An antibody Fv designed against Immunity protein 50

The starting design is an antibody Fv modelled against Immunity protein 50 from Bacillota, with loops from both variable domains lying across the target's strands and neighbouring helices. All structures and binding outcomes here come from prediction, and none is measured.

Target sequence: MWHESLDKNVFISNLYNEIPELKNVRIAQIKIVDEGDRVTLVFDMPYFADKPPKKWIDAGYNTTIVYLDFFDIREINLKTVNNRYKGNIQITKDTDSTFTIFVTGSVEAKIKAGIGMIQSIEGYCNQLE

Starting design: VH: EVQLVESGGGLVQPGGSLRLSCAASGFTFSIYDMHWVRQAPGKGLEWVSAISVSGRITYYADSVKGRFTISRDNSKNTLYLQMNSLRAEDTAVYYCAREGYDLESGTYFLDVWGQGTLVTVSS VL: DIQMTQSPSSLSASVGDRVTITCQASQDIRHKLNWYQQKPGKAPKLLIYDSDDLETGVPSRFSGSGSGTDFTFTISSLQPEDIATYYCQQLSNRPATFGQGTKVEIK

Co-folded model of the target and the binder:
């Protein structure tokens, strides 16, 4: 599953009974920072946490959002023809221990990186539909 | 018992260098991200630097970028801070701190602190 | 970078008083706000993480609340041993940032 090779992957495993594939998810941000040495990918999970923290329930959150960071960037290709991105996200760790990230949909991207981690996972109220 | 002990502080002239060490004991050092935090005399806490468990990811405050280097040796349970091109404003007590993580909330915090080592930069 | 603004910078209160300290983040950090106590001449000590969760061994007179950008730290009944400087801190993103601190004294 997409999270298994990323650093800091335990919290997301506590939130879901079974972590879903990232199909047609809202992609909130693709950020290239630190002079190209870091890429942040921000997306909604396909559905809200199965086992949300009590504070998320009390706040009335209905959506889980994930912040991934990739470092030691080897390649970035990014193509878009519009805004309000949705797409499929595939994350694999290659035999040379590098990550390859493919985003397909209304935004298309390929990212290769030496290091990948889940930086944070949050809840929020999504009113879109 | 969980402990962090800093050493290597002292008096140095502007432009000089010092290397701080932080010896960890009572816990598995190699699975924790580590931080340096400093406090100038009579002032508040200022975050300085952090390093990931493997040592491959490092972070620095803008005030120290290019002058300070954080590193770790997991075989010796030791965190380091190499401080070059020291300035008077670097005068502070330097703390090392362990980054804890709460799995239920997904929250990071600094749960174990050393007692600090004083660095004085003065001509 | 996320700026943390604490208020007040200092306060004096009597033993048994309720003490309130506020912290404001420059952007939404959800509940990911920590509080530290630093007694004179000592290292900081974690009291509260994730806005309102008490660290093990922390007395129940300490509490926290808030989310988003506005957070509150409360001592329900001030004790002599609570003389310290208190700091809020975010570590939801790096670089970590601290508030400037609130010095609490007994009248």
């Amino acid at each position: 599953m997409w999270h298994e090779s990323l650093d800091k992957n335990v919290f997301i495993s506590n939130l879901y009974n079974e972590i879903p594939e990232l199909k047609n998810v809202r992609i909130a941000q693709i950020k290239i920072v630190d002079e190209g040495d870091r890429v942040t990918l921000v997306f909604d999970m396909p559905y809200f946490a199965d086992k949300p923290p009590k504070k998320w329930i009390d706040a009335g959150y209905n959506t889980t959002i994930v912040y991934l960071d990739f470092f030691d960037i080897r390649e970035i290709n990014l193509k878009t023809v519009n805004n309000r991105y949705k797409g499929n996200i595939q994350i694999t760790k290659d035999t040379d221990s590098t990550f390859t990230i493919f985003v397909t949909g209304s935004v298309e991207a390929k990212i290769k990186a030496g290091i990948g981690m889940i930086q944070s996972i949050e809840g929020y109220c999504n009113q879109l539909e | 018992e969980v402990q962090l002990v800093e050493s290597g502080g002292g008096l140095v002239q502007p432009g000089g260098s010092l290397r701080l060490s932080c010896a960890a004991s009572g816990f598995t050092f190699s699975i924790y991200d580590m931080h340096w935090v400093r406090q100038a005399p009579g002032k508040g806490l200022e975050w300085v630097s952090a390093i990931s468990v493997s040592g491959r990811i490092t972070y620095y405050a803008d005030s120290v970028k290019g002058r300070f280097t954080i590193s770790r040796d997991n075989s010796k349970n030791t965190l380091y801070l190499q401080m070059n091109s020291l300035r008077a404003e670097d005068t502070a007590v330097y703390y090392c701190a362990r980054e804890g993580y709460d799995l239920e909330s997904g929250t990071y915090f600094l749960d174990v602190w050393g007692q600090g080592t004083l660095v004085t930069v003065s001509s | 970078d996320i700026q943390m603004t604490q208020s007040p910078s200092s306060l004096s209160a009597s033993v048994g008083d309720r003490v309130t300290i506020t912290c404001q983040a420059s952007q939404d950090i959800r509940h990911k706000l920590n509080w530290y106590q630093q007694k004179p001449g000592k290292a900081p000590k974690l009291l509260i993480y994730d806005s309102d969760d008490l660290e093990t061994g922390v007395p129940s007179r300490f509490s926290g609340s808030g989310s988003g950008t506005d957070f509150t730290f409360t001592i329900s009944s001030l004790q002599p041993e609570d003389i310290a400087t208190y700091y809020c801190q975010q570590l939801s993103n790096r670089p970590a940032t601290f508030g400037q601190g609130t010095k609490v004294e007994i009248k």

Numbering is sequential along each chain. Binder residues are marked VH or VL, and unmarked residues belong to the target.

Much of the starting interface is charged. VH D33 and VH E99 form salt bridges with K8, in a target loop, and VH Y108 rests against the same lysine. VL D50, VL D52 and VL D53 pair with the helical K55. VL K32 and VL R30 meet E122 on a strand, and VL R94 hydrogen bonds to Q119. Nonpolar contact comes from VH R56 and VH I57, on the patch formed by F71 and I115, and from VH L103, on V10. Each mutant is made from, and compared with, the best design so far, called the parent sequence.

The first mutant combines VH L103G, at the leucine touching V10, with VL D52P, at an aspartate paired with K55. Our model suggests that the pair hinders recognition of the target. No reliable pose emerges. Lost side-chain contacts may be responsible, as may the effects of glycine and proline on loop shape.

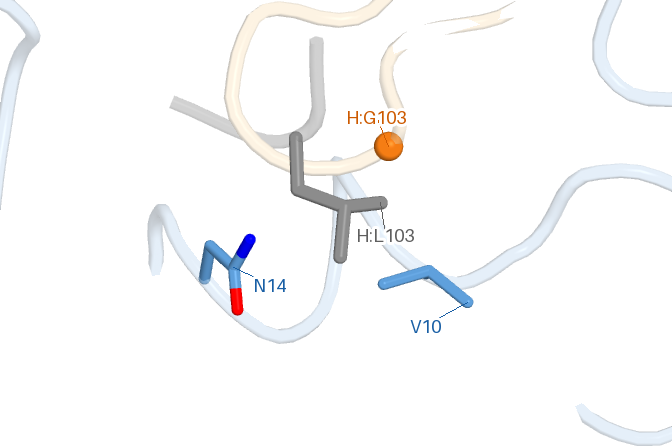
VH L103G beside target V10 and N14, with the old side chain gray, the new one orange and target residues blue. The close-ups each come from a single predicted structure, whose polar contacts are dashed; a bond that most other predictions lack is treated as absent in the text.

VH Y108H replaces the tyrosine against K8, while VL H31A trims a histidine lying against K55 and Y61. The predicted effect on binding is strongly unfavorable. The mutant cannot be placed with confidence, but both edits plausibly remove support around the target's lysines.

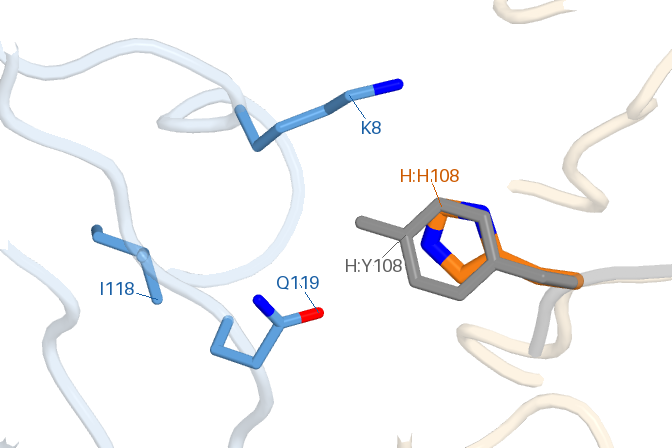
VH Y108H laid onto the parent's pose, with target K8, I118 and Q119.

VH S105R enlarges a serine that grazes F11, and VL D50S replaces an aspartate that holds K55 by a salt bridge and a backbone hydrogen bond. Under these edits, predicted affinity falls sharply. With no dependable pose, losing the acid and crowding F11 both remain possible causes.

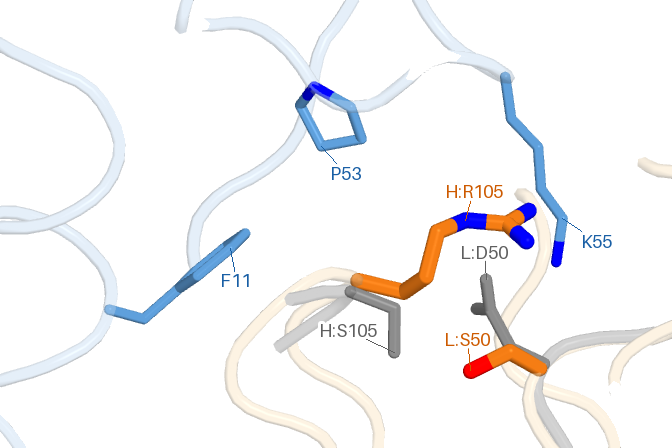
VH S105R and VL D50S laid onto the parent's pose, with target F11, P53 and K55.

VH Y108F takes the hydroxyl from the ring beside K8, and VL D53K reverses the charge of a partner of K55. This mutant's modelled binding is far weaker than that of the parent sequence. Its pose is uncertain. Repulsion from K55 is a natural inference, though the hydroxyl may matter too.

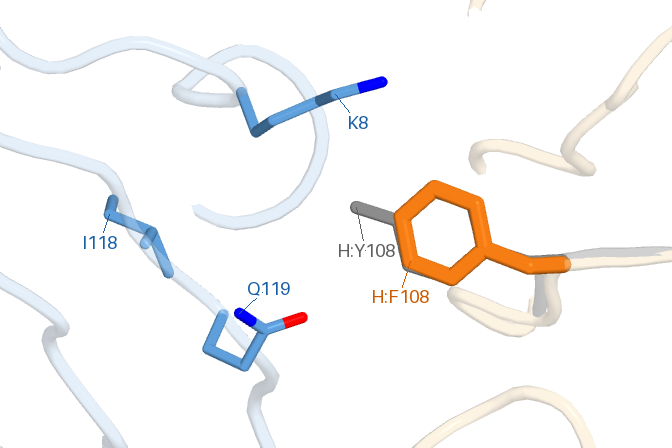
VH Y108F laid onto the parent's pose, with target K8, I118 and Q119.

VH R56W and VL D53W put tryptophans in place of the arginine resting on I115 and an aspartate paired with K55. Our model suggests that they greatly hinder recognition, and it settles on no pose. The large rings may fit poorly, and tryptophan cannot supply a salt bridge.

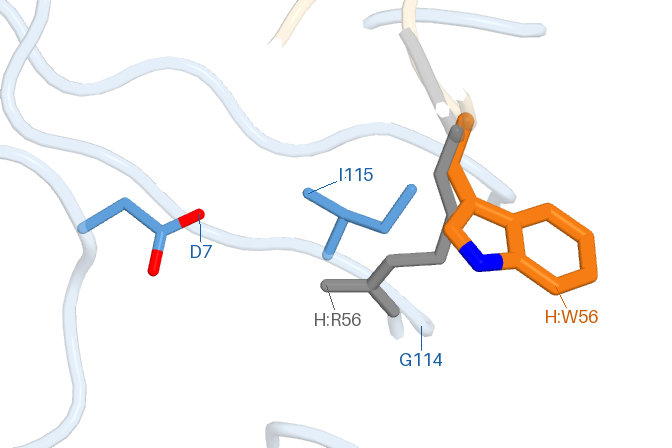
VH R56W laid onto the parent's pose, with target D7, G114 and I115.

VH E104W changes a glutamate that brushes F11 and P53, and VL D52Q neutralizes a partner of K55. The computed verdict on binding is strongly unfavorable. The new contacts cannot be resolved, but both edits remove negative charge, which may weaken attraction to this part of the target.

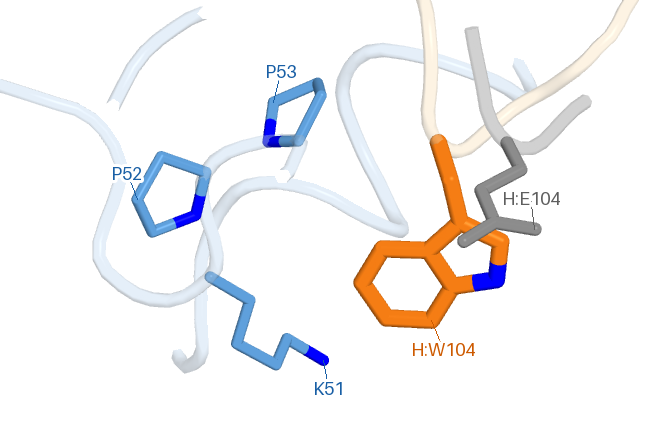
VH E104W with target K51, P52 and P53.

VH Y101Q alone replaces a CDR-H3 tyrosine in faint contact with F11. Under this edit, predicted affinity rises greatly, and the mutant becomes the parent sequence. The glutamine also only skims F11. Elsewhere, VH R56 gains a hydrogen bond to the G114 backbone, VH I57 reaches M117, and VL H31 leaves Y61. The local contacts do not explain the gain; perhaps removing the ring lets the Fv settle better on the strands.

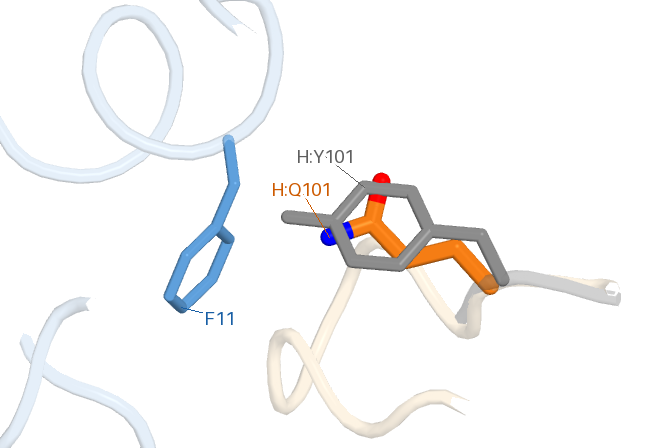
VH Y101Q with target F11.

VH I57F enlarges the residue seated on F71, I115 and M117, and VL D52A removes a carboxylate from beside K55. Modelled binding is far weaker than that of the parent sequence, and no trustworthy pose results. The ring may be too bulky, although the loss also resembles those of the earlier mutants lacking VL D52.

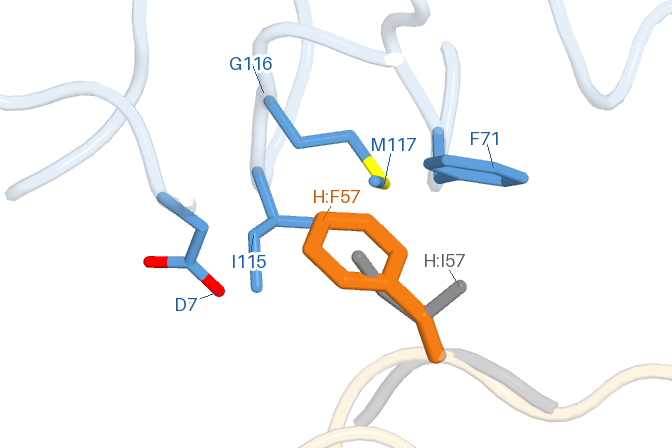
VH I57F laid onto the parent's pose, with target D7, F71, I115, G116 and M117.

VL K32R exchanges the lysine that pairs with E122 and hydrogen bonds to the I121 backbone, while VL S92F replaces a serine that scarcely reaches S120. Our model suggests that the pair enhances recognition, and both edits are kept. The arginine preserves the lysine's interactions, and the phenylalanine lies against E122. The ring may shelter the salt bridge from water, but the two contributions are not separated.

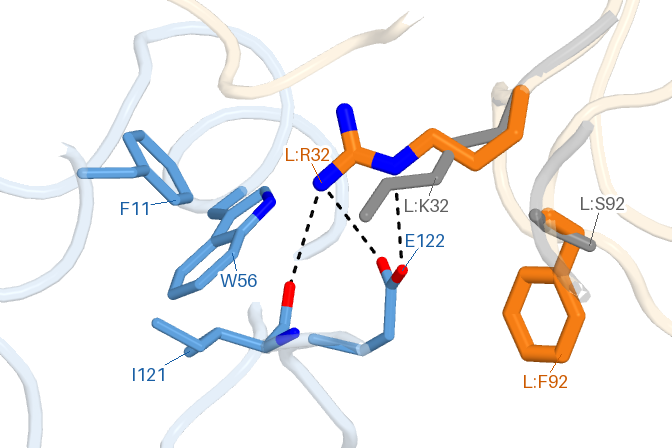
VL K32R and VL S92F with target F11, W56, I121 and E122.

VH G106M adds a side chain where glycine hardly meets F11. The predicted effect on binding is neutral, so the parent sequence stands. The methionine nestles among F11, L15, P53 and W56, and VH Q101, VH L103 and VH Y108 close on F11. The contacts do not explain the lack of gain, though a cost in loop conformation could offset them.

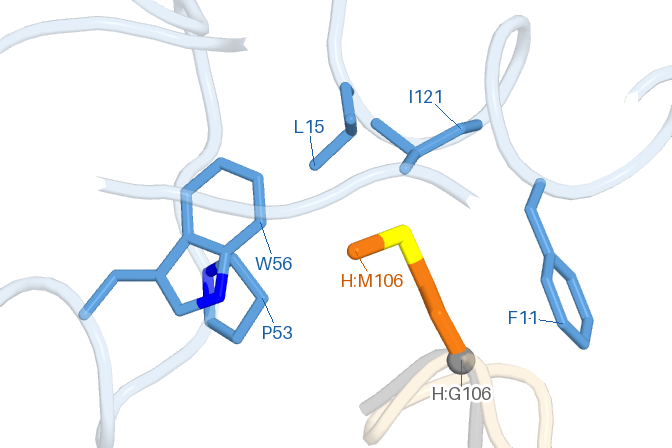
VH G106M with target F11, L15, P53, W56 and I121.

VH S105F replaces a serine at the fringe of F11 and P53, and VL F92M swaps the ring on E122 for a flexible chain. Under these edits, predicted affinity goes down. VH F105 meets K55, and VL M92 touches Y67 and E122. VL H31 regains Y61 and VL R94 gains a backbone hydrogen bond with R38, while VH L103 loses one with N14. The added contacts may not make up for disturbing CDR-H3 or losing the VL ring.

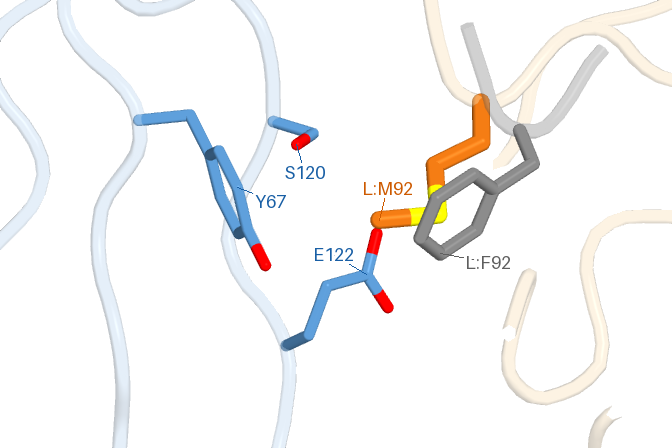
VL F92M with target Y67, S120 and E122.

VH Y108K replaces the tyrosine against K8, and VL R32K restores lysine at the position holding I121 and E122. Modelled binding is far weaker than that of the parent sequence. The pose shifts: VH K108 hydrogen bonds to the Q119 backbone, VH R56 pairs with D72, and VL K32 nearly loses E122. VH E99 parts from K8, VH I57 from M117 and VL R30 from E122. Since VL K32 held its contacts in earlier designs, a new positive charge near K8 is the likelier cause, though it is not tested alone.

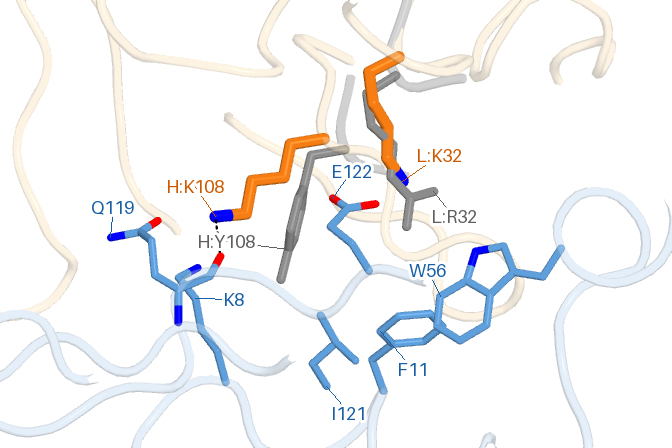
VL R32K and VH Y108K with target K8, F11, W56, Q119, I121 and E122.

VH D33N and VL D53N turn aspartates paired with K8 and K55, respectively, into amides. The computed call on binding is strongly unfavorable. VH N33 only brushes K8, and VL N53 offers K55 a hydrogen bond in place of a salt bridge. VL R94 no longer sits near the like charge of K8, but any relief is insufficient. Because the amides largely preserve shape, the loss points to charge at one or both sites.

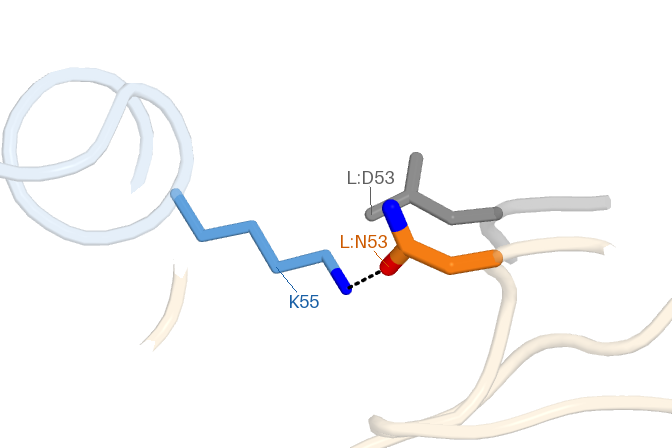
VL D53N with target K55.

VH V53D puts an acid at a CDR-H2 position with no persistent target contact. Under this edit, predicted affinity holds steady, and the parent sequence is retained. The aspartate lies near the like-charged D7, where exposure to water may soften the repulsion.

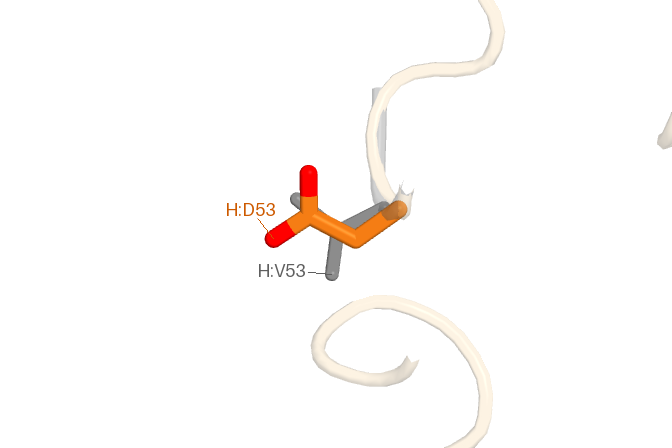
VH V53D, with no target residue close enough to be drawn.

VL R94Y replaces an arginine that hydrogen bonds to Q119 but lies near the positive K8. Modelled binding is on par with that of the parent sequence, and the edit is not kept. The tyrosine makes only glancing contact with Q119, so the lost bond and the relieved repulsion may cancel.

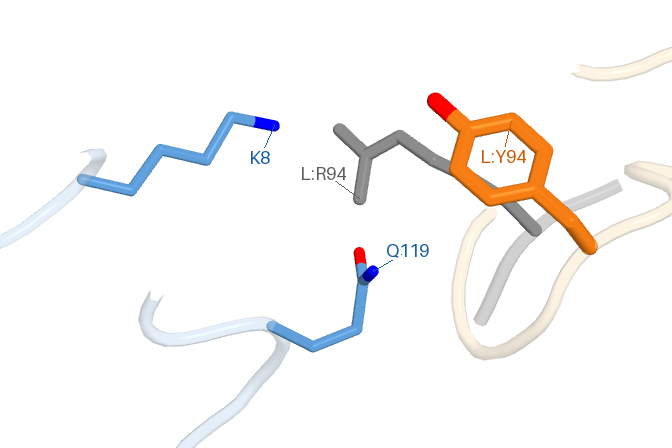
VL R94Y with target K8 and Q119.

VH I57V shortens the side chain on F71, I115 and M117, and VL N93D charges a position with no lasting target contact. Our model suggests that the pair enhances recognition, and both edits enter the parent sequence. The valine keeps the same partners, and the aspartate forms a salt bridge with R38 despite the nearby D69. VL R30 trades a hydrogen bond to the G123 backbone for one to Y67, VL F92 also reaches Y67, and VL H31 returns to Y61. The new charge pair is a plausible reason, but neither edit is isolated.

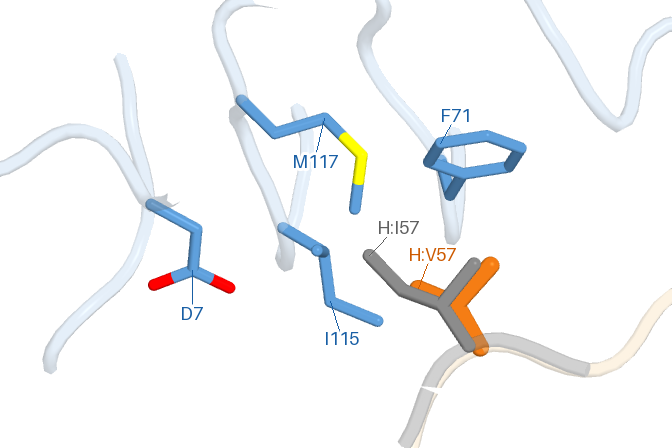
VH I57V with target D7, F71, I115 and M117.

VH G106M is tried on this new parent sequence, where the glycine still just skirts F11. The predicted effect on binding is again neutral, and glycine stays. The methionine contacts F11, L15, P53, W56 and I121, and its loop neighbours again gather on F11. However, VH L103 loses V10 and VL R30 loses its bond to Y67, which may balance the gains.

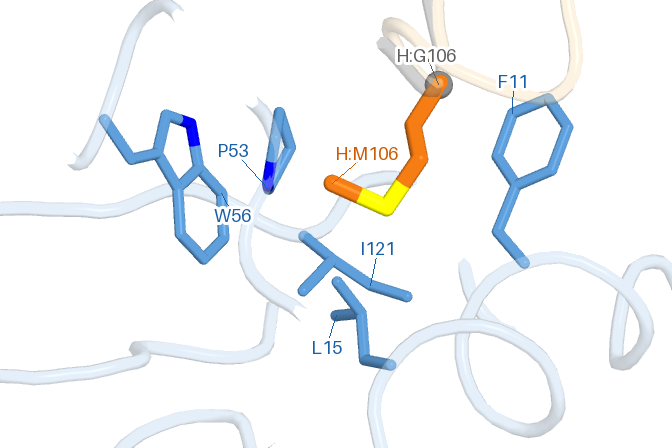
VH G106M with target F11, L15, P53, W56 and I121.

The best design overall carries VH I57V, VH Y101Q, VL K32R, VL S92F and VL N93D. Its interface is modelled with confidence, and its predicted binding is far better than that of the starting design.

Final design: VH: EVQLVESGGGLVQPGGSLRLSCAASGFTFSIYDMHWVRQAPGKGLEWVSAISVSGRVTYYADSVKGRFTISRDNSKNTLYLQMNSLRAEDTAVYYCAREGQDLESGTYFLDVWGQGTLVTVSS VL: DIQMTQSPSSLSASVGDRVTITCQASQDIRHRLNWYQQKPGKAPKLLIYDSDDLETGVPSRFSGSGSGTDFTFTISSLQPEDIATYYCQQLFDRPATFGQGTKVEIK

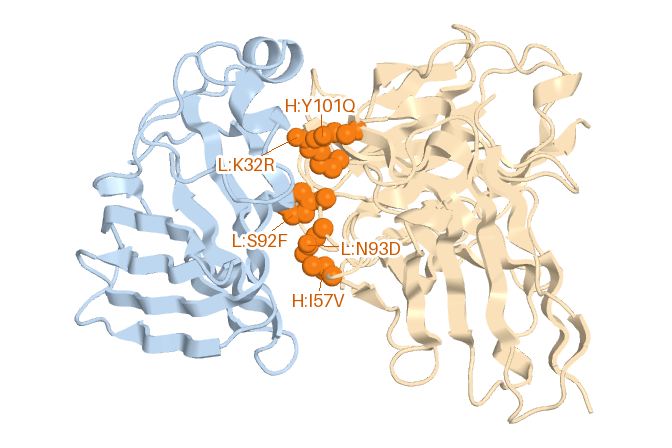
The whole final complex, with the target pale blue, the binder pale orange and the side chains that differ from the start as orange spheres.

Against this target, the predictions favor acids facing the lysines: VH D33 and VH E99 for K8, and VL D50, VL D52 and VL D53 for K55. Along the strands, they favor a basic VL R32 for E122 and the I121 backbone, an aromatic VL F92 against Y67 and E122, and an acidic VL D93 for R38. The patch of F71, I115 and M117 suits a compact aliphatic residue such as VH V57, flanked by VH R56 and VH Y59. In CDR-H3, glutamine is strongly preferred to tyrosine at VH 101, the only gain traced to a single edit.

The predictions disfavor every mutant that removes an acid facing K8 or K55, replaces VH Y108, or puts a large ring at VH 56 or VH 57, although each of these changes comes with a second edit. Filling the hydrophobic site around F11 from VH 106 brings no computed benefit, so preserving the charge pairs appears to matter more than adding contact there.